Interviewer: The target is thioredoxin from Elusimicrobiota, a member of a well-known family of small redox proteins; the sequence may be one domain of it. The binder is a nanobody, and both chains are numbered sequentially from their first residue.
Target sequence: MDSKLTVTDASFETAFKKYEKAEMIEFFASWCQHCKQMAGLVNTLAKAYANRAAVLAVDVETSPRTARRFGVQGVPAFVFVKNGQIVKRMAGEFSEEELRRQLDALLK
Starting nanobody: EVQLQASGGGLVQAGGSLRLSCAASGSTLPIVVMAWYRQSPGKERELVAKSVGTRTYYADSVKGRFTISNDAAKNTVDLQMNSLKPEDTAVYYCNAALDDSSPDPRYNKIVWGQGTQVTVSS

Backbone model:
Amino acid sequence: MDSKLTVTDASFETAFKKYEKAEMIEFFASWCQHCKQMAGLVNTLAKAYANRAAVLAVDVETSPRTARRFGVQGVPAFVFVKNGQIVKRMAGEFSEEELRRQLDALLK
Amino acid sequence: EVQLQASGGGLVQAGGSLRLSCAASGSTLPIVVMAWYRQSPGKERELVAKSVGTRTYYADSVKGRFTISNDAAKNTVDLQMNSLKPEDTAVYYCNAALDDSSPDPRYNKIVWGQGTQVTVSS
């Protein structure tokens, strides 16, 4: 996967299992200005980690079941998964460098 | 700490009207989205009406019958429901997204109110 994959409640489980070894899951909403400000850097990370870690994206309004599954209480939020297990949760606006550190830790 | 209080539910005959109200308290954070959702037994929660800034959005099943409005004097978001049908029977939930721009982390916090039951009899 060499780009961010937007998934829905219907498509989430298939994508989650396919990339379960290493994933960053972004939770966002179309009205969220903080999420919009981060869109470029999230896409940059998806390309930089292509074939090493998947970047999934979930719209919390159109995919409320997935948002509830991961306990999302606000956007943007990021969940890091290694071998199917949640290893880190981050809520709020973060720098590209902060997200890179978490992705690198995920791949060790 | 923001709390949402939903009220105005009840029992009404088909063709009747109800007005739901959602009051926010406990914070001065800017509200960027206000929404009403509903959930019938055995079904998924669905969006009914949403207000984002000056724009409003309605589910197709309620267009022309329901109106979302802001009452700045009462600090409430209301849902006027007209021409009610038995299929409108559900628990109605209000929802808000707040702009939490405190130093860190910055994000939009999503808050739910407790539901209010609307029952429409034939």
How does the starting design sit?

Designer: Mostly on its third loop, CDR3. There, the binder's Ala97, Asn108 and Ile110 lie against the target's Trp31, Asp99 hydrogen-bonds to His34, and Pro105, Arg106 and Tyr107 cover the stretch around Gly74 and Ala91 to Glu93. The backbones of Arg106, Asn108 and Ile110 bond to those of Glu93, Val75 and Gln73. From CDR1, Val33 also meets Trp31. Lys50 in CDR2 and Glu44 in the framework form salt bridges with Glu61 and Arg65. These structures, like every outcome we discuss, are computed from modelled interfaces, not measured.

Interviewer: The starting design is the first template. The first candidate is Ala97Val/Asp99Leu. What do the old residues do?

Designer: Ala97 rests on Trp31, and Asp99 holds His34 through a hydrogen bond. With both replaced, predicted binding is far weaker, so the template stays. The model finds no dependable placement for either new side chain. Leucine cannot make aspartate's hydrogen bond, which may contribute, but the pair doesn't show which replacement matters more.

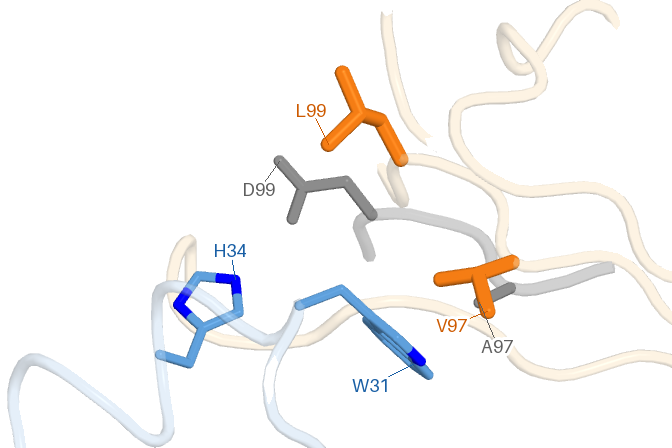
Ala97Val/Asp99Leu near the target's Trp31 and His34, with the old side chains gray, the new ones orange and the target's residues blue. Here and below, any dashes link polar atoms that lie close in one sampled model; the discussion ignores those that don't recur across predictions.

Interviewer: Next, Asn108Gly/Ile110Tyr, near the end of CDR3. What is at stake there?

Designer: Both old residues touch Trp31 and pair with the target through their backbones, Asn108 with Val75 and Ile110 with Gln73. Ile110 also covers Gly74 and Val75. This candidate ranks far lower in the predictions, and the template is kept. Neither new residue is placed with confidence. Glycine has no side chain to offer Trp31, a plausible part of the loss, though the two effects can't be separated.

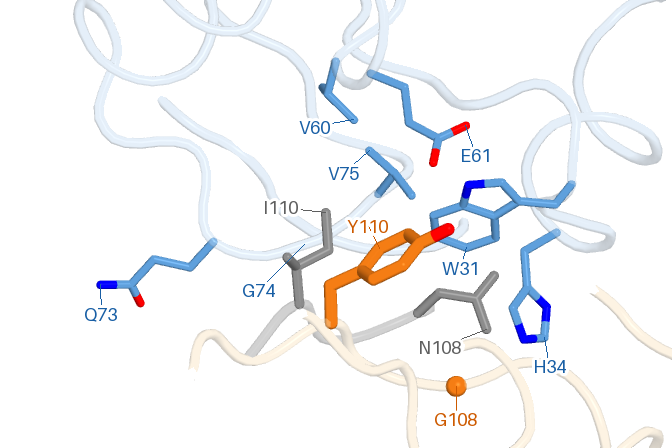
Asn108Gly/Ile110Tyr beside the target's Trp31, Gln73, Gly74 and Val75.

Interviewer: Now Ile110Lys alone. Ile110 touches Trp31, Gly74 and Val75, so what does lysine do?

Designer: It ranks far lower by prediction, and the template is unchanged. The lysine has no reliable pose. The likely reason is that it brings a positive charge to a spot where isoleucine offers a greasy surface to largely nonpolar neighbors.

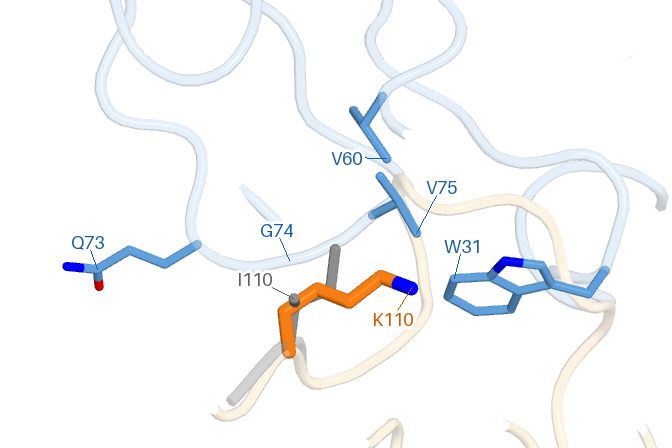
Ile110Lys beside the target's Trp31, Gln73, Gly74 and Val75.

Interviewer: Lys50Gln moves us to CDR2. What does the lysine contribute?

Designer: A salt bridge with the target's Glu61. Once glutamine replaces it, predicted binding is much weaker, and the template stands. The new side chain's position is uncertain. Glutamine is polar but uncharged, so it can't restore the salt bridge, which probably matters here.

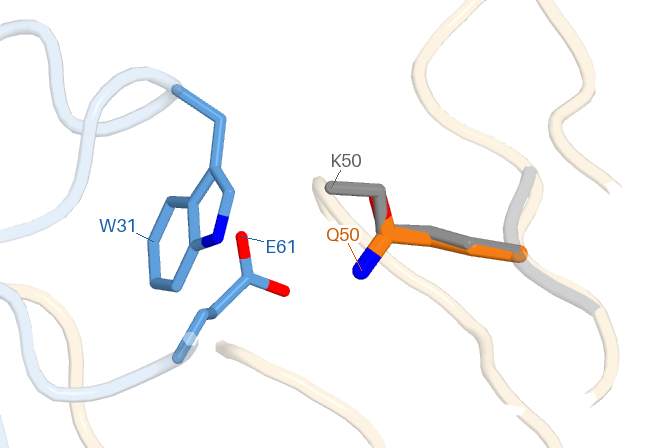
Lys50Gln near the target's Trp31 and Glu61.

Interviewer: Lys109Gly is back in CDR3. Does Lys109 do much at the interface?

Designer: Very little that is visible: it only grazes Gln73 and Gly74. Even so, the glycine candidate falls far below the template in the predicted ranking and is not carried forward. No trustworthy pose emerges for it, and such slight contacts don't explain so large a drop.

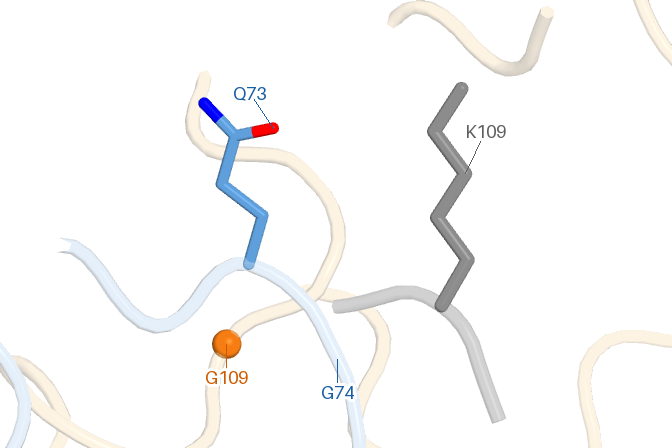
Lys109Gly near the target's Gln73 and Gly74.

Interviewer: Ile110Val is a gentler replacement: still greasy, just one carbon smaller. Is the position that sensitive?

Designer: The predictions say so. The isoleucine fills space against Trp31, Gly74 and Val75, and with valine the predicted binding is far weaker. The template remains. Valine isn't confidently placed either; its smaller size may leave that surface less well filled.

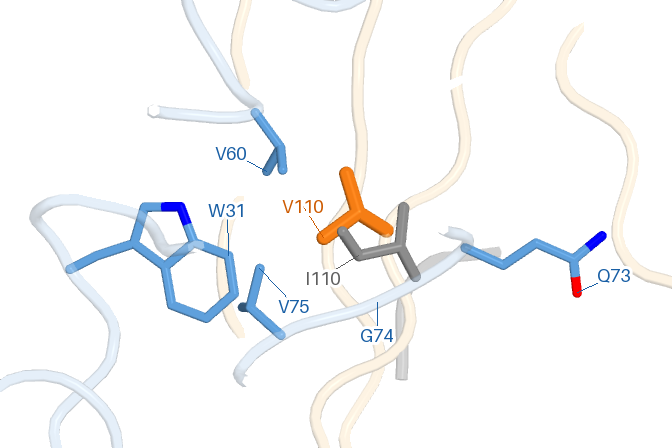
Ile110Val beside the target's Trp31, Gln73, Gly74 and Val75.

Interviewer: Then Tyr107Asp. What does the tyrosine cover?

Designer: Gly74 and Gly92 on the target. Aspartate ranks far lower in the predictions, leaving the template as it was, and its pose can't be trusted. It is small and charged where tyrosine is broad and aromatic, so lost surface cover is a reasonable inference.

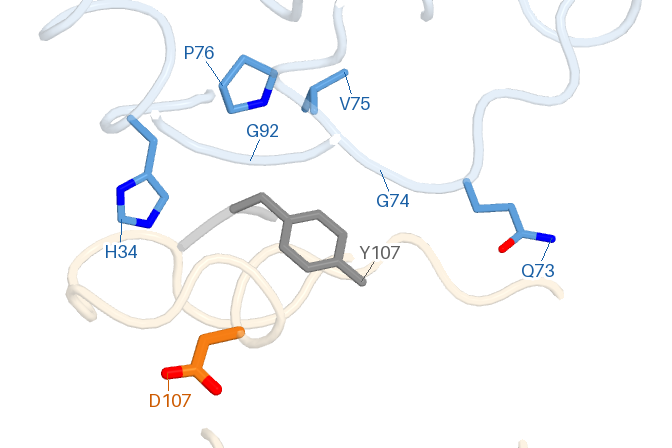
Tyr107Asp near the target's Gly74, Val75 and Gly92.

Interviewer: Asp104Ser/Ile110Leu comes next. What do those two do in the template?

Designer: Asp104 has no steady contact with the target, while Ile110 has the packing and backbone bond already described. This candidate is predicted to bind more strongly, and it becomes the template. Leu110 keeps Trp31, Gly74 and the backbone bond to Gln73; it gives up Val75 but now packs against Gln73. Elsewhere, Lys50 settles against Glu61 and Pro105 reaches Phe94, while Arg106 no longer packs on Glu93. Leucine matches isoleucine in size and greasiness, which may be why the site accepts it, but Asp104Ser could share the credit.

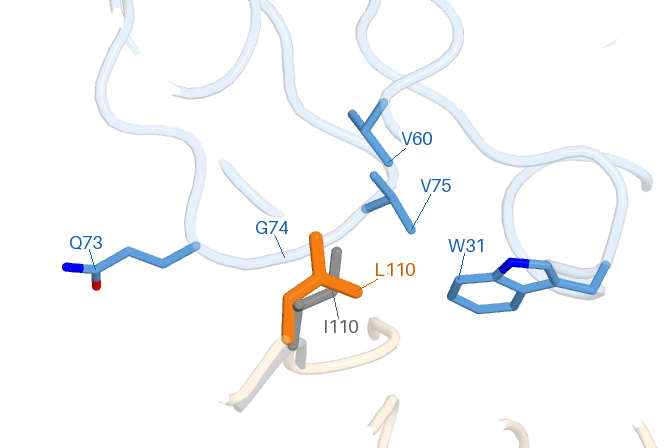
Ile110Leu beside the target's Trp31, Gln73, Gly74 and Val75.

Interviewer: On that new template, the candidate is Val32Pro/Val33Ala/Arg106His. What do the three old residues touch?

Designer: Val32 just brushes Trp31 and Val33 packs against it. Arg106 lies on His34 and bonds to Glu93 through its backbone. Together the replacements give far weaker predicted binding, so the template holds. None of the three has a dependable pose. Alanine offers Trp31 less greasy surface than valine, one possible factor among three.

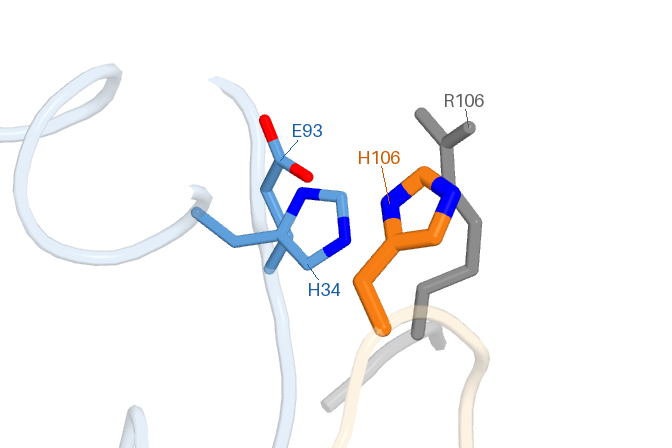
Arg106His near the target's His34 and Glu93.

Interviewer: Ala97Glu/Asp99Tyr/Asn108His changes three CDR3 positions. What is being replaced?

Designer: Two contacts with Trp31, from Ala97 and Asn108, the hydrogen bond from Asp99 to His34, and whatever shape lets Asn108's backbone pair with Val75. The candidate ranks far lower by prediction and is dropped. All three new residues are poorly placed. Each is bulkier than the one it replaces, so crowding is a fair guess, but no single replacement can be blamed.

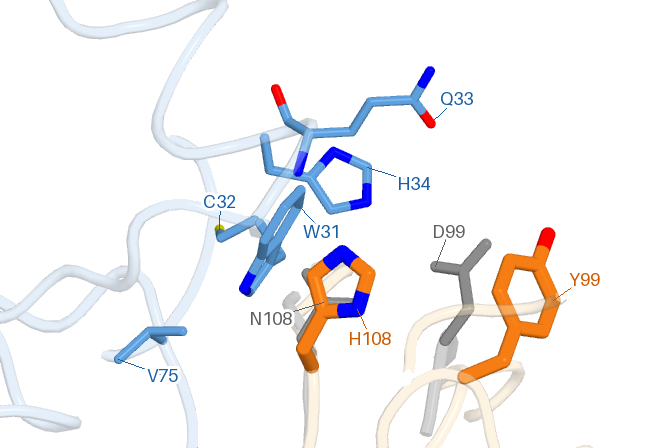
Asp99Tyr and Asn108His near the target's Trp31, His34 and Val75.

Interviewer: Tyr107Trp swaps one aromatic for a larger one. Tyr107 sits on Gly74 and Gly92; what happens?

Designer: Predicted binding is stronger, and this candidate is the new template. Trp107 now covers Gln73, Gly74 and Ala91, giving up Gly92. The extra aromatic surface probably helps.

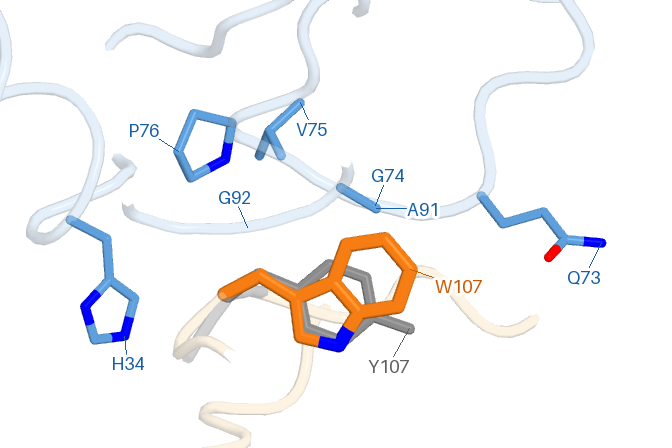
Tyr107Trp near the target's Gln73, Gly74, Ala91 and Gly92.

Interviewer: And Tyr57Ser, in CDR2?

Designer: Tyr57 has no steady contact with the target. The replacement leaves predicted binding about level, and the template is retained. Ser57 makes no steady contact either, in keeping with a position that has little say in the interface.

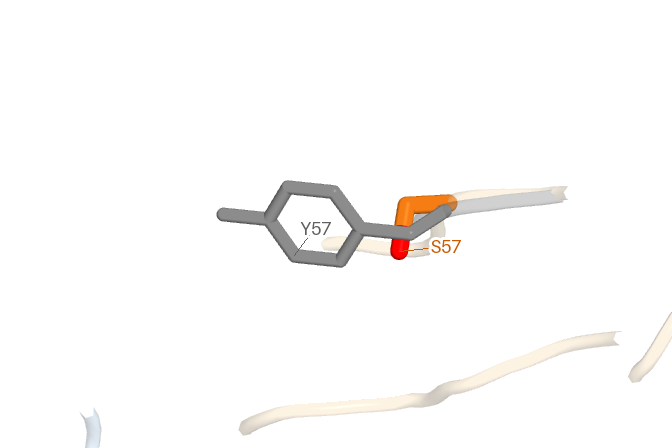
Tyr57Ser, with no target residue close enough to be drawn.

Interviewer: Val32Ile/Thr54Gly/Pro105Ala touches three separate places. What do the old residues do?

Designer: Val32 skims Trp31, Thr54 has no steady contact, and Pro105 packs on Gly92 and Phe94. The combined candidate ranks higher in the predictions and takes over as the template. Ile32 now packs on Trp31, as does the unchanged Val52. Gly54 still touches nothing steadily, Ala105 only skims Ala91 to Glu93, and Arg106 leaves His34. Isoleucine's larger greasy side chain may help at Trp31, but the gain belongs to the set.

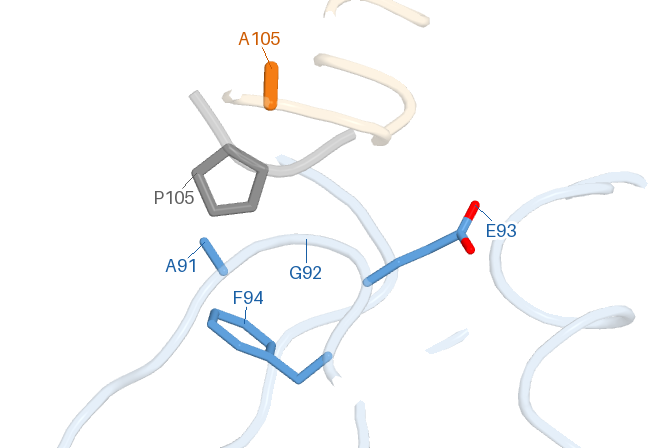
Pro105Ala near the target's Ala91, Gly92, Glu93 and Phe94.

Interviewer: Lys50Arg keeps the positive charge. Lys50 packs on Glu61 and forms a salt bridge with it, so what can arginine add?

Designer: Predicted binding is stronger, and the arginine version becomes the template. Arg50 keeps the salt bridge and the packing on Glu61 and also lies against Trp31. Nearby, Tyr37's side chain gains a hydrogen bond to the backbone of Glu61. A longer side chain with the same charge plausibly accounts for the wider contact.

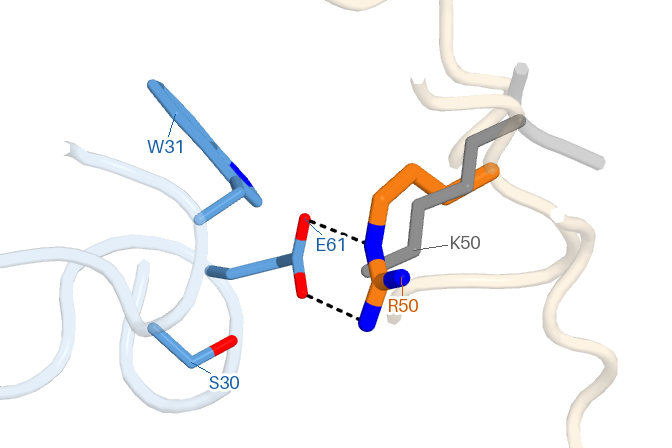
Lys50Arg near the target's Ser30, Trp31 and Glu61.

Interviewer: Asp99Leu/Leu110Tyr returns to two familiar positions. What does the template have there?

Designer: Asp99's hydrogen bond to His34, and Leu110's packing on Trp31, Gln73 and Gly74 along with its backbone bond to Gln73. The pair is predicted to bind far more weakly, and the template stays. Tyr110 actually keeps all of Leu110's contacts and adds Val60, and Trp112 picks up Pro64. But Leu99 has no steady contact, Ile32 comes off Trp31, and Arg106 loses its salt bridge with Glu93. The added packing apparently doesn't make up for these losses, though the two replacements remain entangled.

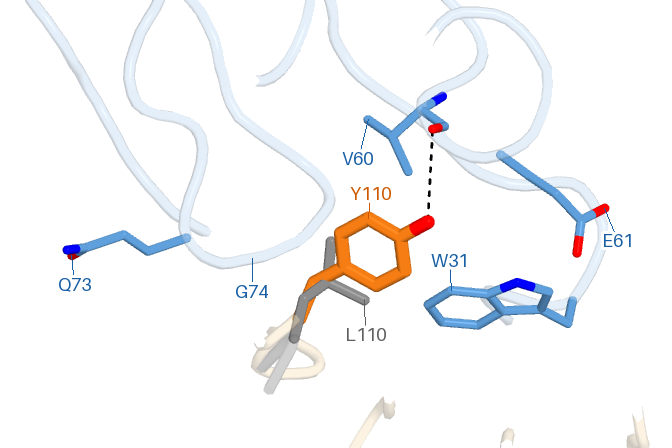
Leu110Tyr near the target's Trp31, Val60, Gln73 and Gly74.

Interviewer: Arg106Lys is one positive charge for another. What does Arg106 hold in the template?

Designer: Glu93, by packing, a salt bridge and a backbone hydrogen bond. With lysine, the predicted ranking hardly moves, and the template is kept. Lys106 retains the packing and the backbone bond, but the salt bridge is absent from the model. That suggests the salt bridge adds little here by itself.

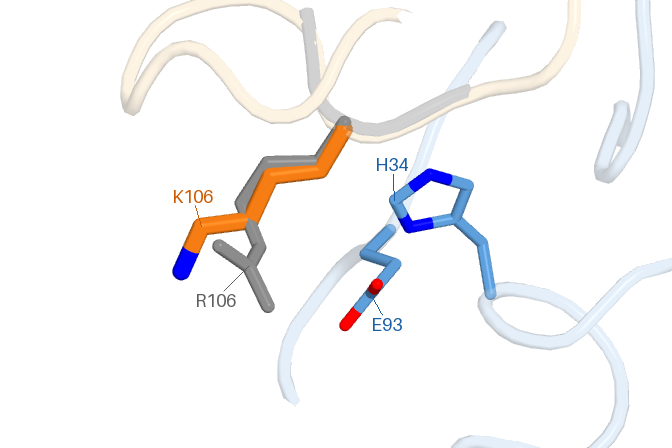
Arg106Lys near the target's His34 and Glu93.

Interviewer: Lys109Thr revisits a residue that only grazes Gln73 and Gly74. What does threonine do?

Designer: It ranks far lower in the predictions, so the template is unchanged. Thr109 grazes the same two residues, and Trp107 even gains packing on Val75. The contacts don't account for the drop.

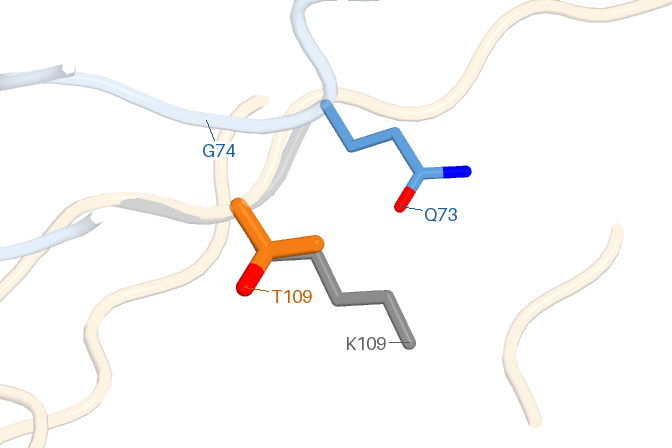
Lys109Thr near the target's Gln73 and Gly74.

Interviewer: So which design comes out best overall?

Designer: The template set by Lys50Arg. It differs from the starting design by Val32Ile, Lys50Arg, Thr54Gly, Asp104Ser, Pro105Ala, Tyr107Trp and Ile110Leu. Its predicted binding is far stronger than the start's, and its modelled interface is confident. Whether it binds in reality is unknown.
Best design: EVQLQASGGGLVQAGGSLRLSCAASGSTLPIIVMAWYRQSPGKERELVARSVGGRTYYADSVKGRFTISNDAAKNTVDLQMNSLKPEDTAVYYCNAALDDSSPSARWNKLVWGQGTQVTVSS

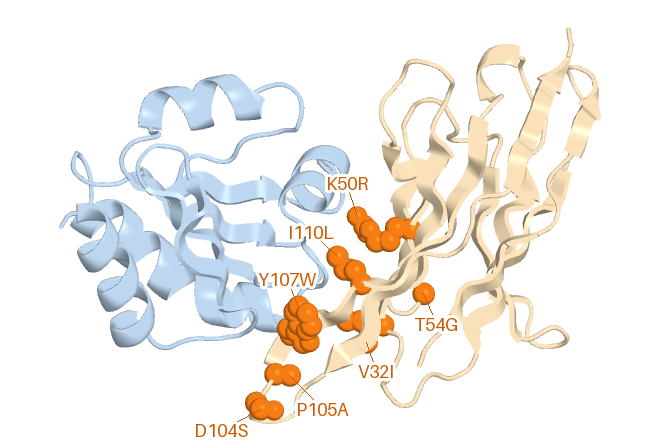
The whole final complex, with the target pale blue, the binder pale orange and the side chains that differ from the start shown as orange spheres.

Interviewer: What does this target want from a binder?

Designer: Above all, the predictions favor greasy cover over the target's Trp31. Position 110 carries much of it and looks exacting: leucine does well, arriving with Asp104Ser, while valine and lysine each fare badly alone and tyrosine fails in two pairings. Positions 32 and 33 suit greasy side chains too, though the evidence there comes only from combinations.

Position 107 favors a broad aromatic over Gln73, Gly74 and Ala91: tryptophan beats tyrosine, and aspartate is one to avoid. Position 50 needs a positive charge facing Glu61, with arginine predicted better than lysine and neutral glutamine much worse. At 106, arginine and lysine are about equal.

Keeping Asp99, with its bond to His34, is the cautious choice, as are Ala97 and Asn108; every candidate that changes them ranks far lower, but always with other replacements alongside. Lys109 is also best left alone, since glycine and threonine both fare badly for reasons the contacts don't reveal. Tyr57, by contrast, looks free to change, at least to serine.